# An antibody Fv against a Desulfovibrionales nucleotidyltransferase domain protein

The target, a nucleotidyltransferase domain-containing protein from Desulfovibrionales, possibly just one domain of it: MDTQEALALARDYVYRVKQILDYDSAYLFGSYAAGHQDQYSDVDIGIIVSETDENYLNLMKNLYRIRRELDVRIEPHLYIQGHDPLDFAEYVVKSGIRL

The starting Fv: VH: EVQLVQSGAEVKKPGASVKVSCKASGYTSKYGYTYWVRQAPGQGLEWIGEIATGDGSTNFNEKFKSRATLTVDTSTSTAYLELSSLRSEDTAVYYCARGLYLAYWGQGTLVTVSS VL: DIQMTQSPSSLSASVGDRVTITCKASQNIYKYLAWFQQKPGKAPKGLIYSASSLQSGVPSRFSGSGSGTDFTLTISSLQPEDFATYYCQQDETIPWTFGQGTKVEIK

Predicted structure:
Amino acid sequence: MDTQEALALARDYVYRVKQILDYDSAYLFGSYAAGHQDQYSDVDIGIIVSETDENYLNLMKNLYRIRRELDVRIEPHLYIQGHDPLDFAEYVVKSGIRL
Amino acid sequence: EVQLVQSGAEVKKPGASVKVSCKASGYTSKYGYTYWVRQAPGQGLEWIGEIATGDGSTNFNEKFKSRATLTVDTSTSTAYLELSSLRSEDTAVYYCARGLYLAYWGQGTLVTVSS
Amino acid sequence: DIQMTQSPSSLSASVGDRVTITCKASQNIYKYLAWFQQKPGKAPKGLIYSASSLQSGVPSRFSGSGSGTDFTLTISSLQPEDFATYYCQQDETIPWTFGQGTKVEIK
């Protein structure tokens, strides 16, 4: 799978996610975004949401359910604005491809 | 909480170089970026470029790319902007910023270029 | 480079007024627009990102809307501490570019 195919898959994923989660933005990042993928690479998708009182683990369960329904190579990463320890969400936004 | 402390004001002549420092305190991260933005007196904001803390990779506004150098010293948590071949129109307050959506800003460093 | 045009360049309003500032991009930036507040002698402060998402700690009287090329910052009930200059900024593509600013003066 090349970067263009990964983009198409990632866009389908976040469209489905948008039906259950009003996220601010989403990004394809990691090896597929950088063009360094191999046959074992995950399709890393970062999803950024505003501050919320929803349970983080429940949100992740839904993201993994949609992943299983679509493609198990997808690896979802959920980031809540204001809760970015280690600046990893910043890295995702800066290095990723916007979906 | 992150605090960004910048070096003091500079007065330079045209053709000289200036190096502005930006020291971060509160935490250290290999994933973060340091952004540089300037503001000429009475004017708006202009993005200069950015540098990744982890690997030192950079992106520049093409306007500055030939004259600007960005570096980081992870041992001191300090980022640097060096701007060479200064002109009078480079007179501005130079800001560093960090965090997602420019969450944290330094206090600014006034650089005055005059003959 | 994407040019960002704000209007008005300045305005005066009374405490409690609804204030609206507009920002137009020279090409489609989707929703990748931020708003900043800057008080004299201070660094800018982020208010809104991704057109309508509120930065942490920003009062709810601030809101953003728009997509594509036309964007709006609204202050629903102006407070004395809202005297400042406001900038829009696109982060769709480098170089990131800012509007020329809108100065808001309290009557």
């Amino acid at each position: 799978m090349d970067t263009q195919e990964a983009l198409a898959l990632a866009r389908d994923y976040v469209y489905r996610v948008k039906q259950i989660l009003d996220y601010d933005s989403a990004y394809l990042f990691g090896s597929y975004a950088a063009g360094h993928q191999d046959q074992y690479s995950d399709v890393d998708i970062g999803i950024i949401v505003s501050e919320t009182d929803e349970n983080y683990l429940n949100l992740m369960k839904n993201l993994y359910r949609i992943r299983r329904e679509l493609d198990v190579r997808i690896e979802p990463h959920l980031y809540i604005q204001g809760h970015d320890p280690l600046d990893f969400a910043e890295y995702v936004v800066k290095s990723g491809i916007r979906l | 909480e992150v605090q960004l402390v910048q070096s003091g004001a500079e007065v330079k002549k045209p053709g000289a170089s200036v190096k502005v420092s930006c020291k971060a305190s509160g935490y250290t991260s290999k994933y973060g970026y340091t952004y540089w933005v300037r503001q000429a007196p009475g004017q708006g904001l202009e993005w200069i470029g950015e540098i990744a803390t982890g690997d030192g990779s950079t992106n520049f506004n093409e306007k500055f790319k030939s004259r600007a150098t960005l570096t980081v010293d992870t041992s001191t948590s300090t980022a640097y902007l060096e701007l060479s071949s200064l002109r009078s129109e480079d007179t501005a307050v130079y800001y560093c910023a960090r965090g997602l959506y420019l969450a944290y800003w330094g206090q600014g460093t006034l650089v005055t270029v005059s003959s | 480079d994407i040019q960002m045009t704000q209007s008005p360049s300045s305005l005066s309003a009374s405490v409690g007024d609804r204030v609206t500032i507009t920002c137009k991009a020279s090409q489609n930036i989707y929703k990748y627009l931020a708003w900043f507040q800057q008080k004299p002698g201070k660094a800018p402060k982020g208010l809104i990102y991704s057109a309508s998402s509120l930065q942490s700690g920003v009062p709810s009287r601030f809101s953003g809307s728009g997509s594509g090329t036309d964007f709006t910052l609204t202050i629903s009930s102006l407070q004395p501490e809202d005297f400042a200059t406001y900038y829009c900024q696109q982060d769709e593509t480098i170089p990131w570019t800012f509007g020329q600013g809108t100065k808001v003066e309290i009557k």

The target site includes helical residues F88, E90, Y91, V93 and K94, strand residues D24, S25 and Y27, and loop residues such as S50, E51, Q81, L86, D87 and R98.

All structures and binding effects here are predicted by computer, and none is measured at the bench. Binder residues are marked VH or VL and numbered sequentially along each chain. Each mutant is built on, and compared with, the baseline: the best design so far.

## CDR-H1 and the target helix

Q: What does VH K30I/T34V, in CDR-H1, do to the starting design?

A: The mutant ranks better and becomes the baseline. The starting design has no reliable placement on the target, and in the mutant neither new side chain keeps a steady contact. Both are hydrophobic and β-branched, so they may help shape the loop, but contacts do not explain the gain.

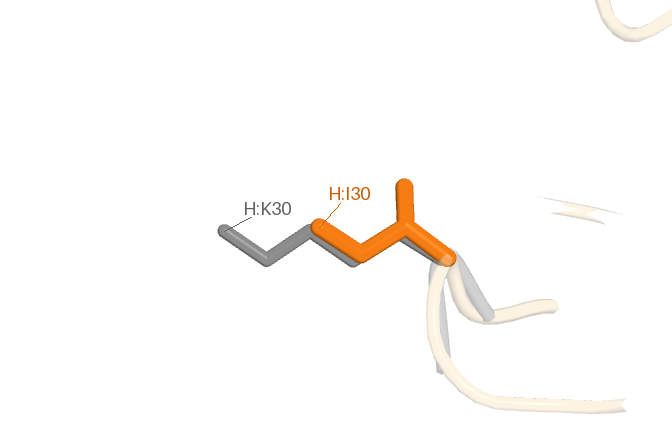
VH K30I, with no target residue near enough to draw; close-ups show old side chains in gray, new ones in orange and target residues in blue. These views use one predicted model apiece and draw its polar contacts as dashes; the text goes by what most predictions agree on, which may be fewer bonds.

Q: How does VH Y33F/L100F fare together with VL S53R?

A: Computed binding goes down sharply, and the complex cannot be modelled with confidence. In the baseline, VH Y33 rests against target E90 and K94, VH L100 against E90 and V93, and VL S53 hydrogen-bonds to target D24. The larger phenylalanine in CDR-H3 or arginine in CDR-L2 may crowd the site, though no edit is isolated.

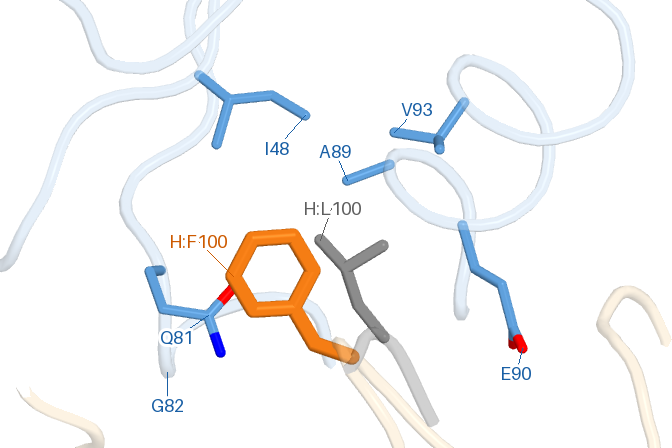
VH L100F laid onto the earlier pose, with target Q81, E90 and V93 among the residues drawn.

## The charged residues of the site

Q: Two arginines come in with VH A103R and VL Y32R. What follows?

A: This is a poorer predicted binder, with an uncertain pose. VH A103, in CDR-H3, has no steady contact to lose, while VL Y32, in CDR-L1, lies against target R98. Trading an aromatic partner for a like charge could be costly in this setting.

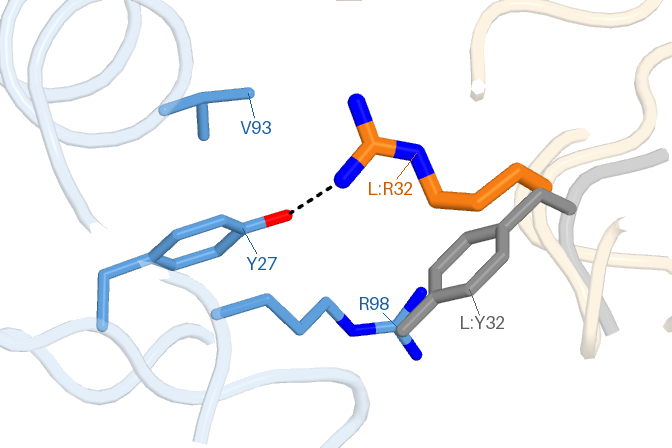
VL Y32R with target Y27, V93 and R98.

Q: What is the effect of VL Q55R/W96Q?

A: It ranks far worse, and no dependable pose emerges. Baseline VL Q55 hydrogen-bonds to target Q81, and VL W96 only grazes K94. Arginine is longer than glutamine and cannot accept a hydrogen bond through its side chain, so it may suit Q81 poorly, but the two edits cannot be separated here.

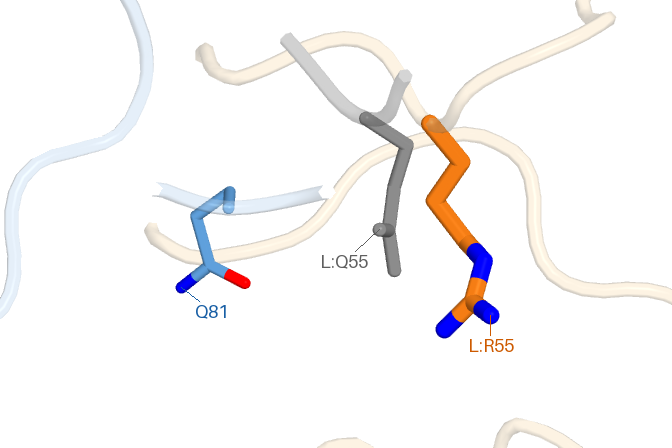
VL Q55R beside target Q81.

Q: What happens with the aromatic edits VH E50W and VL K31Y?

A: Computed binding goes down, and the placement becomes doubtful. VH E50, in CDR-H2, forms a salt bridge with target K94, which tryptophan cannot reproduce. VL K31 hydrogen-bonds to the backbone of target D24. Either polar link could account for the loss.

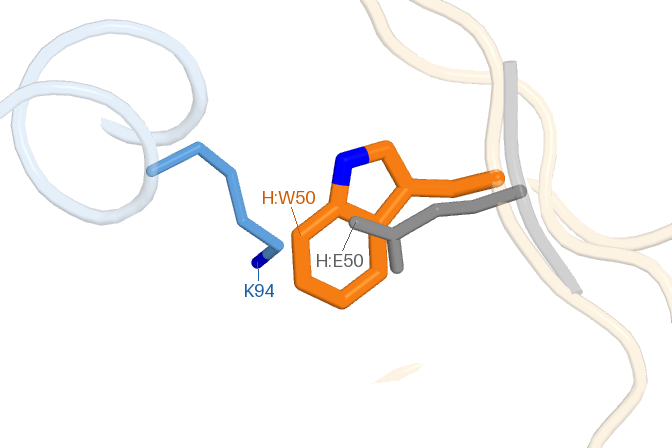
VH E50W beside target K94.

## The target loop from Q81 to D87

Q: VH T53L/G54F/A103R changes CDR-H2 and CDR-H3. How does it compare?

A: It is a better predicted binder, and all three edits enter the baseline. VH positions 53 and 54 make no steady contact before or after, and VH R103 just brushes target Q81 and G82.

The clearer change is in CDR-H1. VH Y27 moves from target L86 to D87, gaining a hydrogen bond, and VH I30 bonds backbone to backbone with L86 while VH S29 lets go of it. The benefit therefore looks indirect. A103R also appears in an earlier loser, so it earns no separate credit.

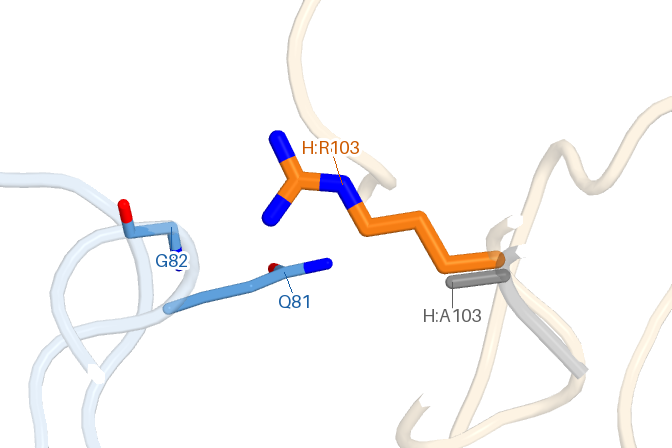
VH A103R with target Q81 and G82.

Q: What comes of VH Y31L with VL Y49R/S53T?

A: The mutant ranks far worse and cannot be placed reliably. In the baseline, VH Y31 shares a backbone hydrogen bond with target L86 and leans on F88 and Y91. Framework residue VL Y49 hydrogen-bonds to target D24 and S50 and lies against Q81, while VL S53 also bonds to D24. Removing a well-engaged ring from each chain plausibly loosens both sides of the interface.

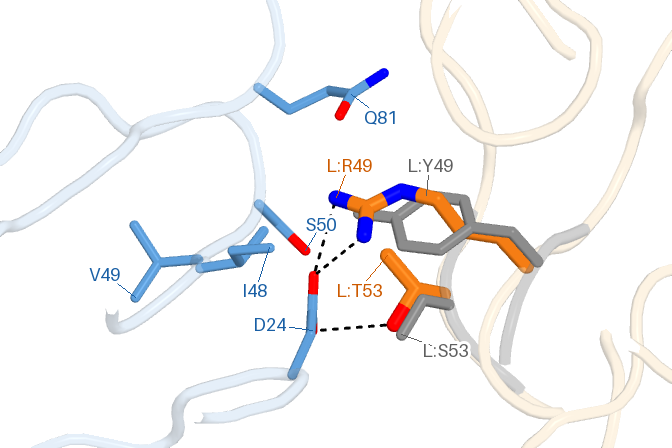
VL Y49R/S53T with target D24, I48, V49, S50 and Q81.

Q: And VH Y35H/G99Y, in CDR-H1 and CDR-H3?

A: Computed binding falls a long way, leaving no trustworthy pose. VH Y35 sits against target E90 and hydrogen-bonds to it, and the shorter histidine may not reach. VH G99 skims the same glutamate, so a tyrosine there may lack room.

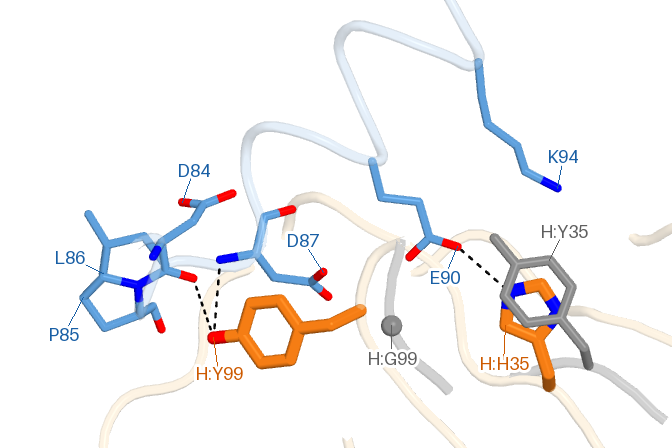
VH Y35H/G99Y with target residues including L86, D87, E90 and K94.

## The light-chain loops and target R98

Q: How do two isoleucines, VH T28I and VL Y32I, perform?

A: They give a poorer predicted binder whose position is unclear. VH T28 has only a glancing contact with target L86, whereas VL Y32 rests on R98. Isoleucine offers neither a flat face nor a polar tip, which may make it a poor neighbour for arginine.

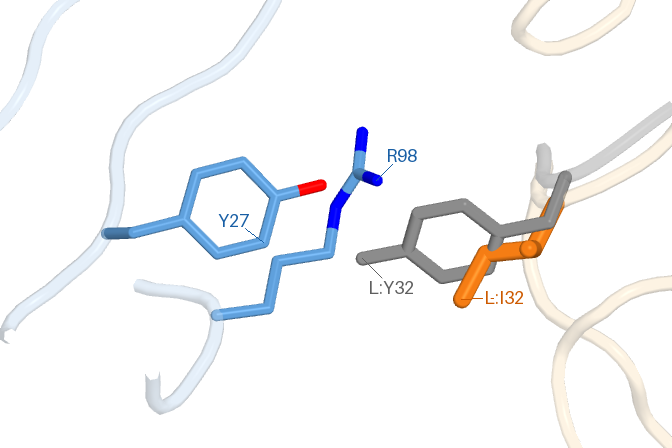
VL Y32I with target Y27 and R98.

Q: What does VL Y32R/W96Q do on the present baseline?

A: It ranks better, and both edits are kept. The changed residues hardly explain why: VL R32 sits near the like charge of target R98, and VL Q96 gives up the faint touch on K94.

Elsewhere, VL Y30 comes to lie against target R98, VH S29 against D87 and VH Y35 against K94, while VH L100 leaves V93 and VL Y49 leaves D24. Each edit has already appeared in a losing mutant, so its value seems to depend on the rest of the sequence.

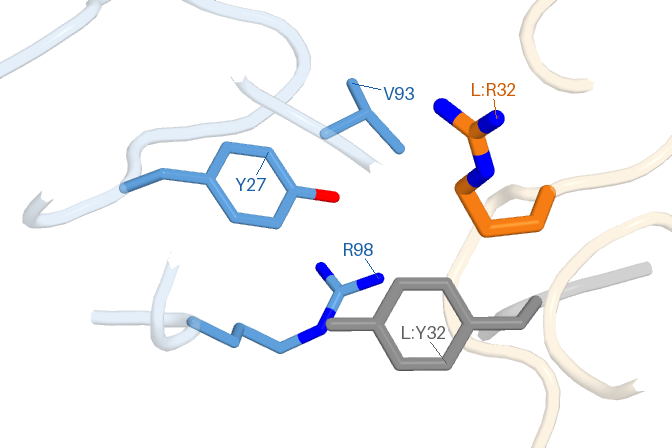
VL Y32R with target Y27, V93 and R98.

Q: VL D91S/I94T puts small hydroxyl-bearing residues in CDR-L3. What is the result?

A: Computed binding goes up, making this the baseline. Neither position holds a steady target contact, before or after. However, VL R32 now hydrogen-bonds to target S25 and Y27 and lies against V93. Removing the nearby aspartate may free the arginine to face the target, although the paired edits leave that an inference.

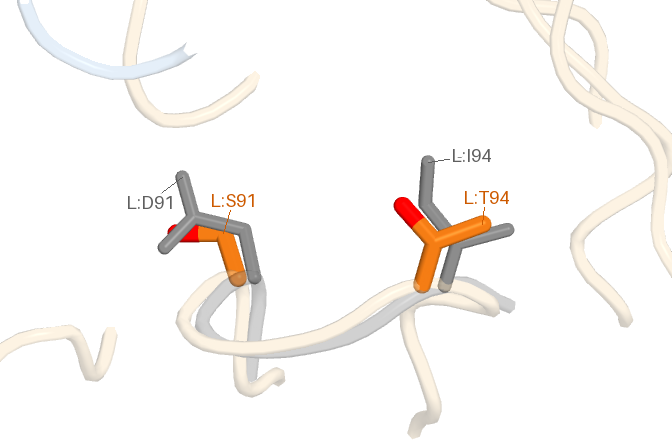
VL D91S/I94T, with no target residue near enough to draw.

## Around target D24, D87 and E90

Q: What happens when VH Y35F/Y101N is combined with VL S50L?

A: The result is a much poorer predicted binder with no settled pose. VH Y35F removes the hydroxyl suited to bonding with target E90, and VL S50L removes the one suited to D24. Leaving carboxylates against nonpolar groups is a likely penalty. VH Y101, which only brushes target Q81, has less contact to lose.

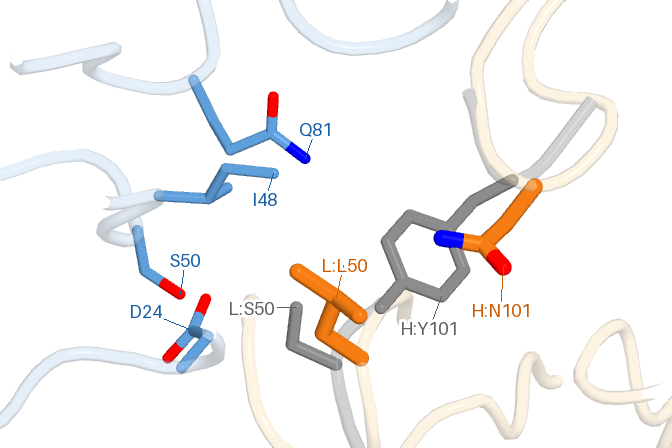
VH Y101N and VL S50L laid onto the earlier pose, with target D24, I48, S50 and Q81.

Q: VH S29K/G32M lengthens two residues in CDR-H1. How does it rank?

A: It ranks far worse. VH S29 hydrogen-bonds to target D87, but lysine scarcely reaches that residue despite its opposite charge. VH G32 skims target L86, D87 and E90, and methionine skims only E90. VH Y27 also loses D87, and VH I30 its backbone bond to L86. New contacts from VH L100 do not compensate, suggesting that the loop needs compact residues to lie close.

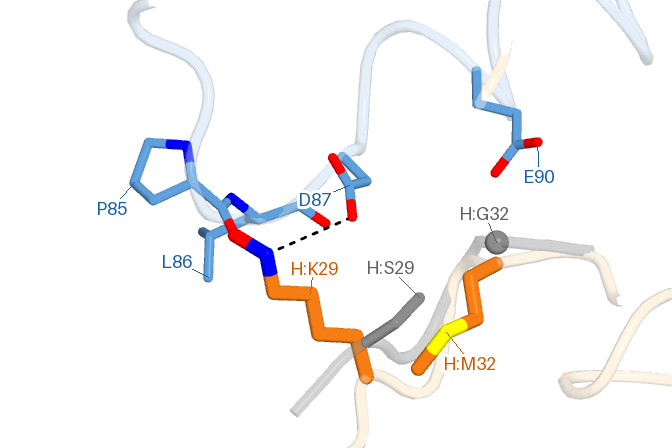
VH S29K/G32M, with the old binder laid onto the new pose, beside target P85, L86, D87 and E90.

Q: What does VL Y30M/R32A/S50F do?

A: Computed binding drops steeply, and the pose is no longer credible. VL Y30 covers target R98, VL R32 bonds to S25 and Y27, and VL S50 bonds to D24. The nonpolar replacements cannot make those side-chain hydrogen bonds, though the blame cannot be divided among them.

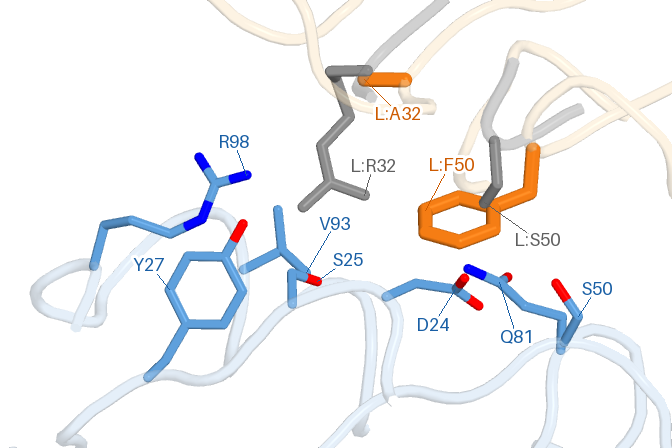
VL R32A/S50F with target residues including D24, S25, Y27 and R98.

Q: How does VH Y33F do alongside VL S53Y?

A: This mutant ranks worse. VH F33 still lies against target E90 and K94 and adds a backbone hydrogen bond to E90. VL Y53 touches target S50 but loses the hydrogen bond that serine makes to it, and VL Y49 loses its bond to the E51 backbone. These polar losses may outweigh the extra packing gained by VH Y31 and L100.

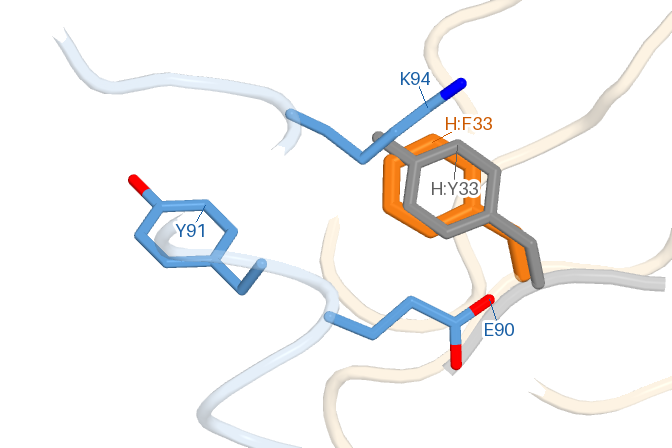
VH Y33F with target E90, Y91 and K94.

Q: Now VH Y33F is paired with VL R32Y, which restores the starting residue. What follows?

A: It is a far poorer predicted binder, with no reliable model of the complex. Since VH F33 can keep its contacts, as just seen, suspicion falls on losing the bonds from VL R32 to target S25 and Y27. Still, every mutant carrying Y33F loses, so that edit may contribute too.

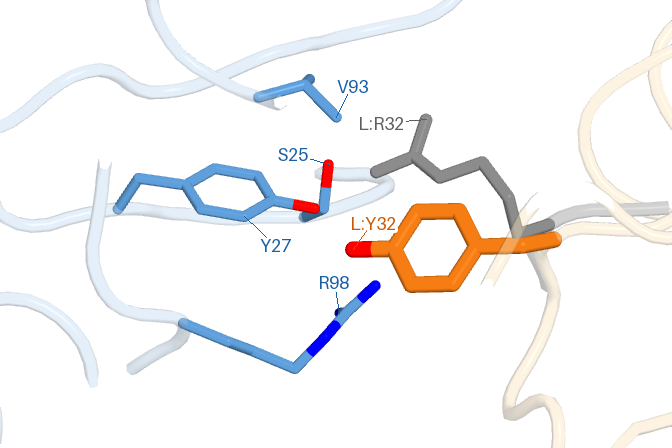
VL R32Y laid onto the earlier pose, with target S25, Y27, V93 and R98.

## The heavy chain along target L86

Q: What is the effect of VH I30L/L100Q?

A: Computed binding goes down a great deal. VH I30 lies against target L86 and bonds to its backbone, whereas leucine only grazes it, so β-branching may help hold the loop in place. VH Q100 still contacts target E90, as leucine does. Farther away, VL Y49 loses its contacts with target S50 and E51.

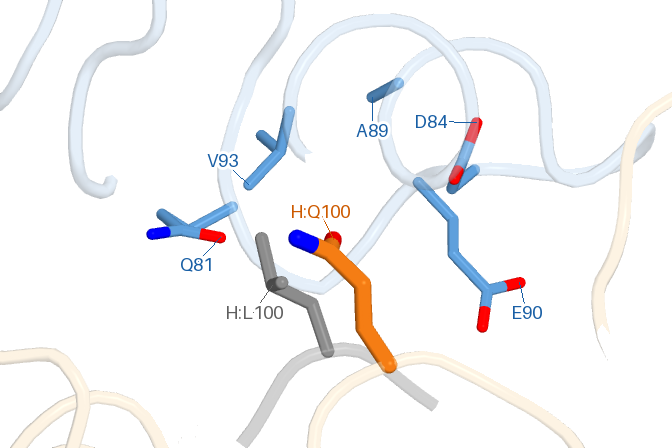
VH L100Q with target Q81, D84, A89, E90 and V93.

Q: How does VH S29V/Y31H compare with the baseline?

A: It ranks far worse. VH V29 touches target L86 and D87 but has no hydroxyl to bond with the aspartate. VH H31 stays against F88, yet both it and VH I30 lose their backbone bonds to L86. Packing alone apparently cannot replace these hydrogen bonds.

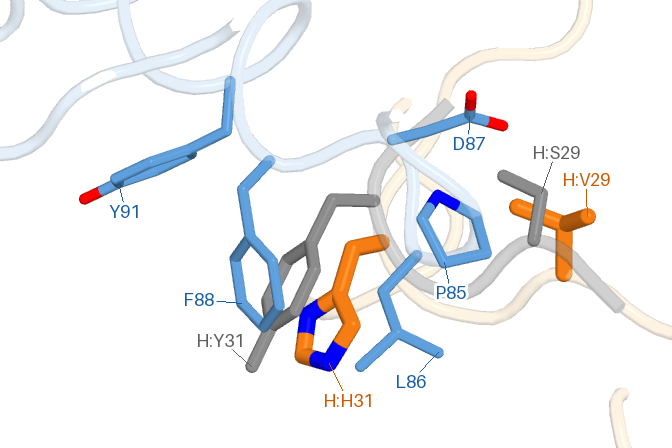
VH S29V/Y31H with target P85, L86, D87, F88 and Y91.

## What this target wants

The best design overall carries VH K30I/T34V/T53L/G54F/A103R and VL Y32R/D91S/I94T/W96Q. It ranks far better than the start, and its interface is predicted with confidence.

Its sequence: VH: EVQLVQSGAEVKKPGASVKVSCKASGYTSIYGYVYWVRQAPGQGLEWIGEIALFDGSTNFNEKFKSRATLTVDTSTSTAYLELSSLRSEDTAVYYCARGLYLRYWGQGTLVTVSS VL: DIQMTQSPSSLSASVGDRVTITCKASQNIYKRLAWFQQKPGKAPKGLIYSASSLQSGVPSRFSGSGSGTDFTLTISSLQPEDFATYYCQQSETTPQTFGQGTKVEIK

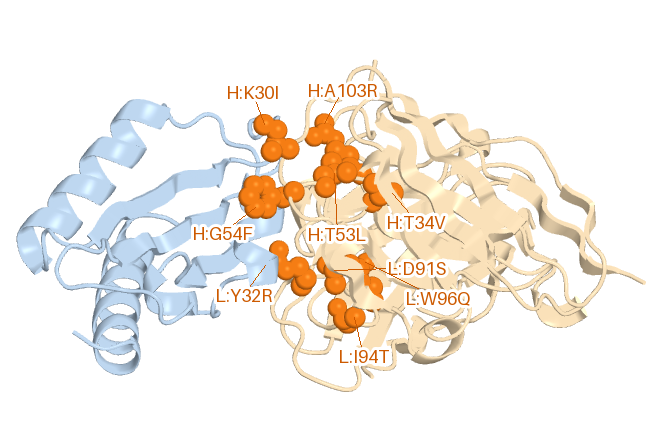
The whole final complex, with the target in pale blue, the binder in pale orange and side chains that differ from the start as orange spheres.

On the heavy chain, the predictions favor a CDR-H1 that lies close along target L86 and D87. VH Y27 and S29 supply hydrogen bonds to D87, while VH I30 and Y31 pair with the L86 backbone and Y31 puts its ring on F88. At the target helix, they favor tyrosines at VH 33 and 35 and leucine at VH 100 around E90, with the acidic VH E50 meeting K94.

On the light chain, they favor serines at VL 50 and 53 for target D24 and S50, and a ring at VL 49 against target S50 and Q81. Target R98 takes an aromatic neighbour, VL Y30, and a salt bridge from VL E92. With the edited CDR-L3, arginine is preferred at VL 32, where it reaches target S25 and Y27.

The predictions weigh against replacing the hydroxyls that face target acids, adding bulk at VH 29, 32 or 99, and disturbing the backbone pairing with L86. Because every mutant combines edits, these preferences are inferences, and an edit that loses in one sequence may suit another.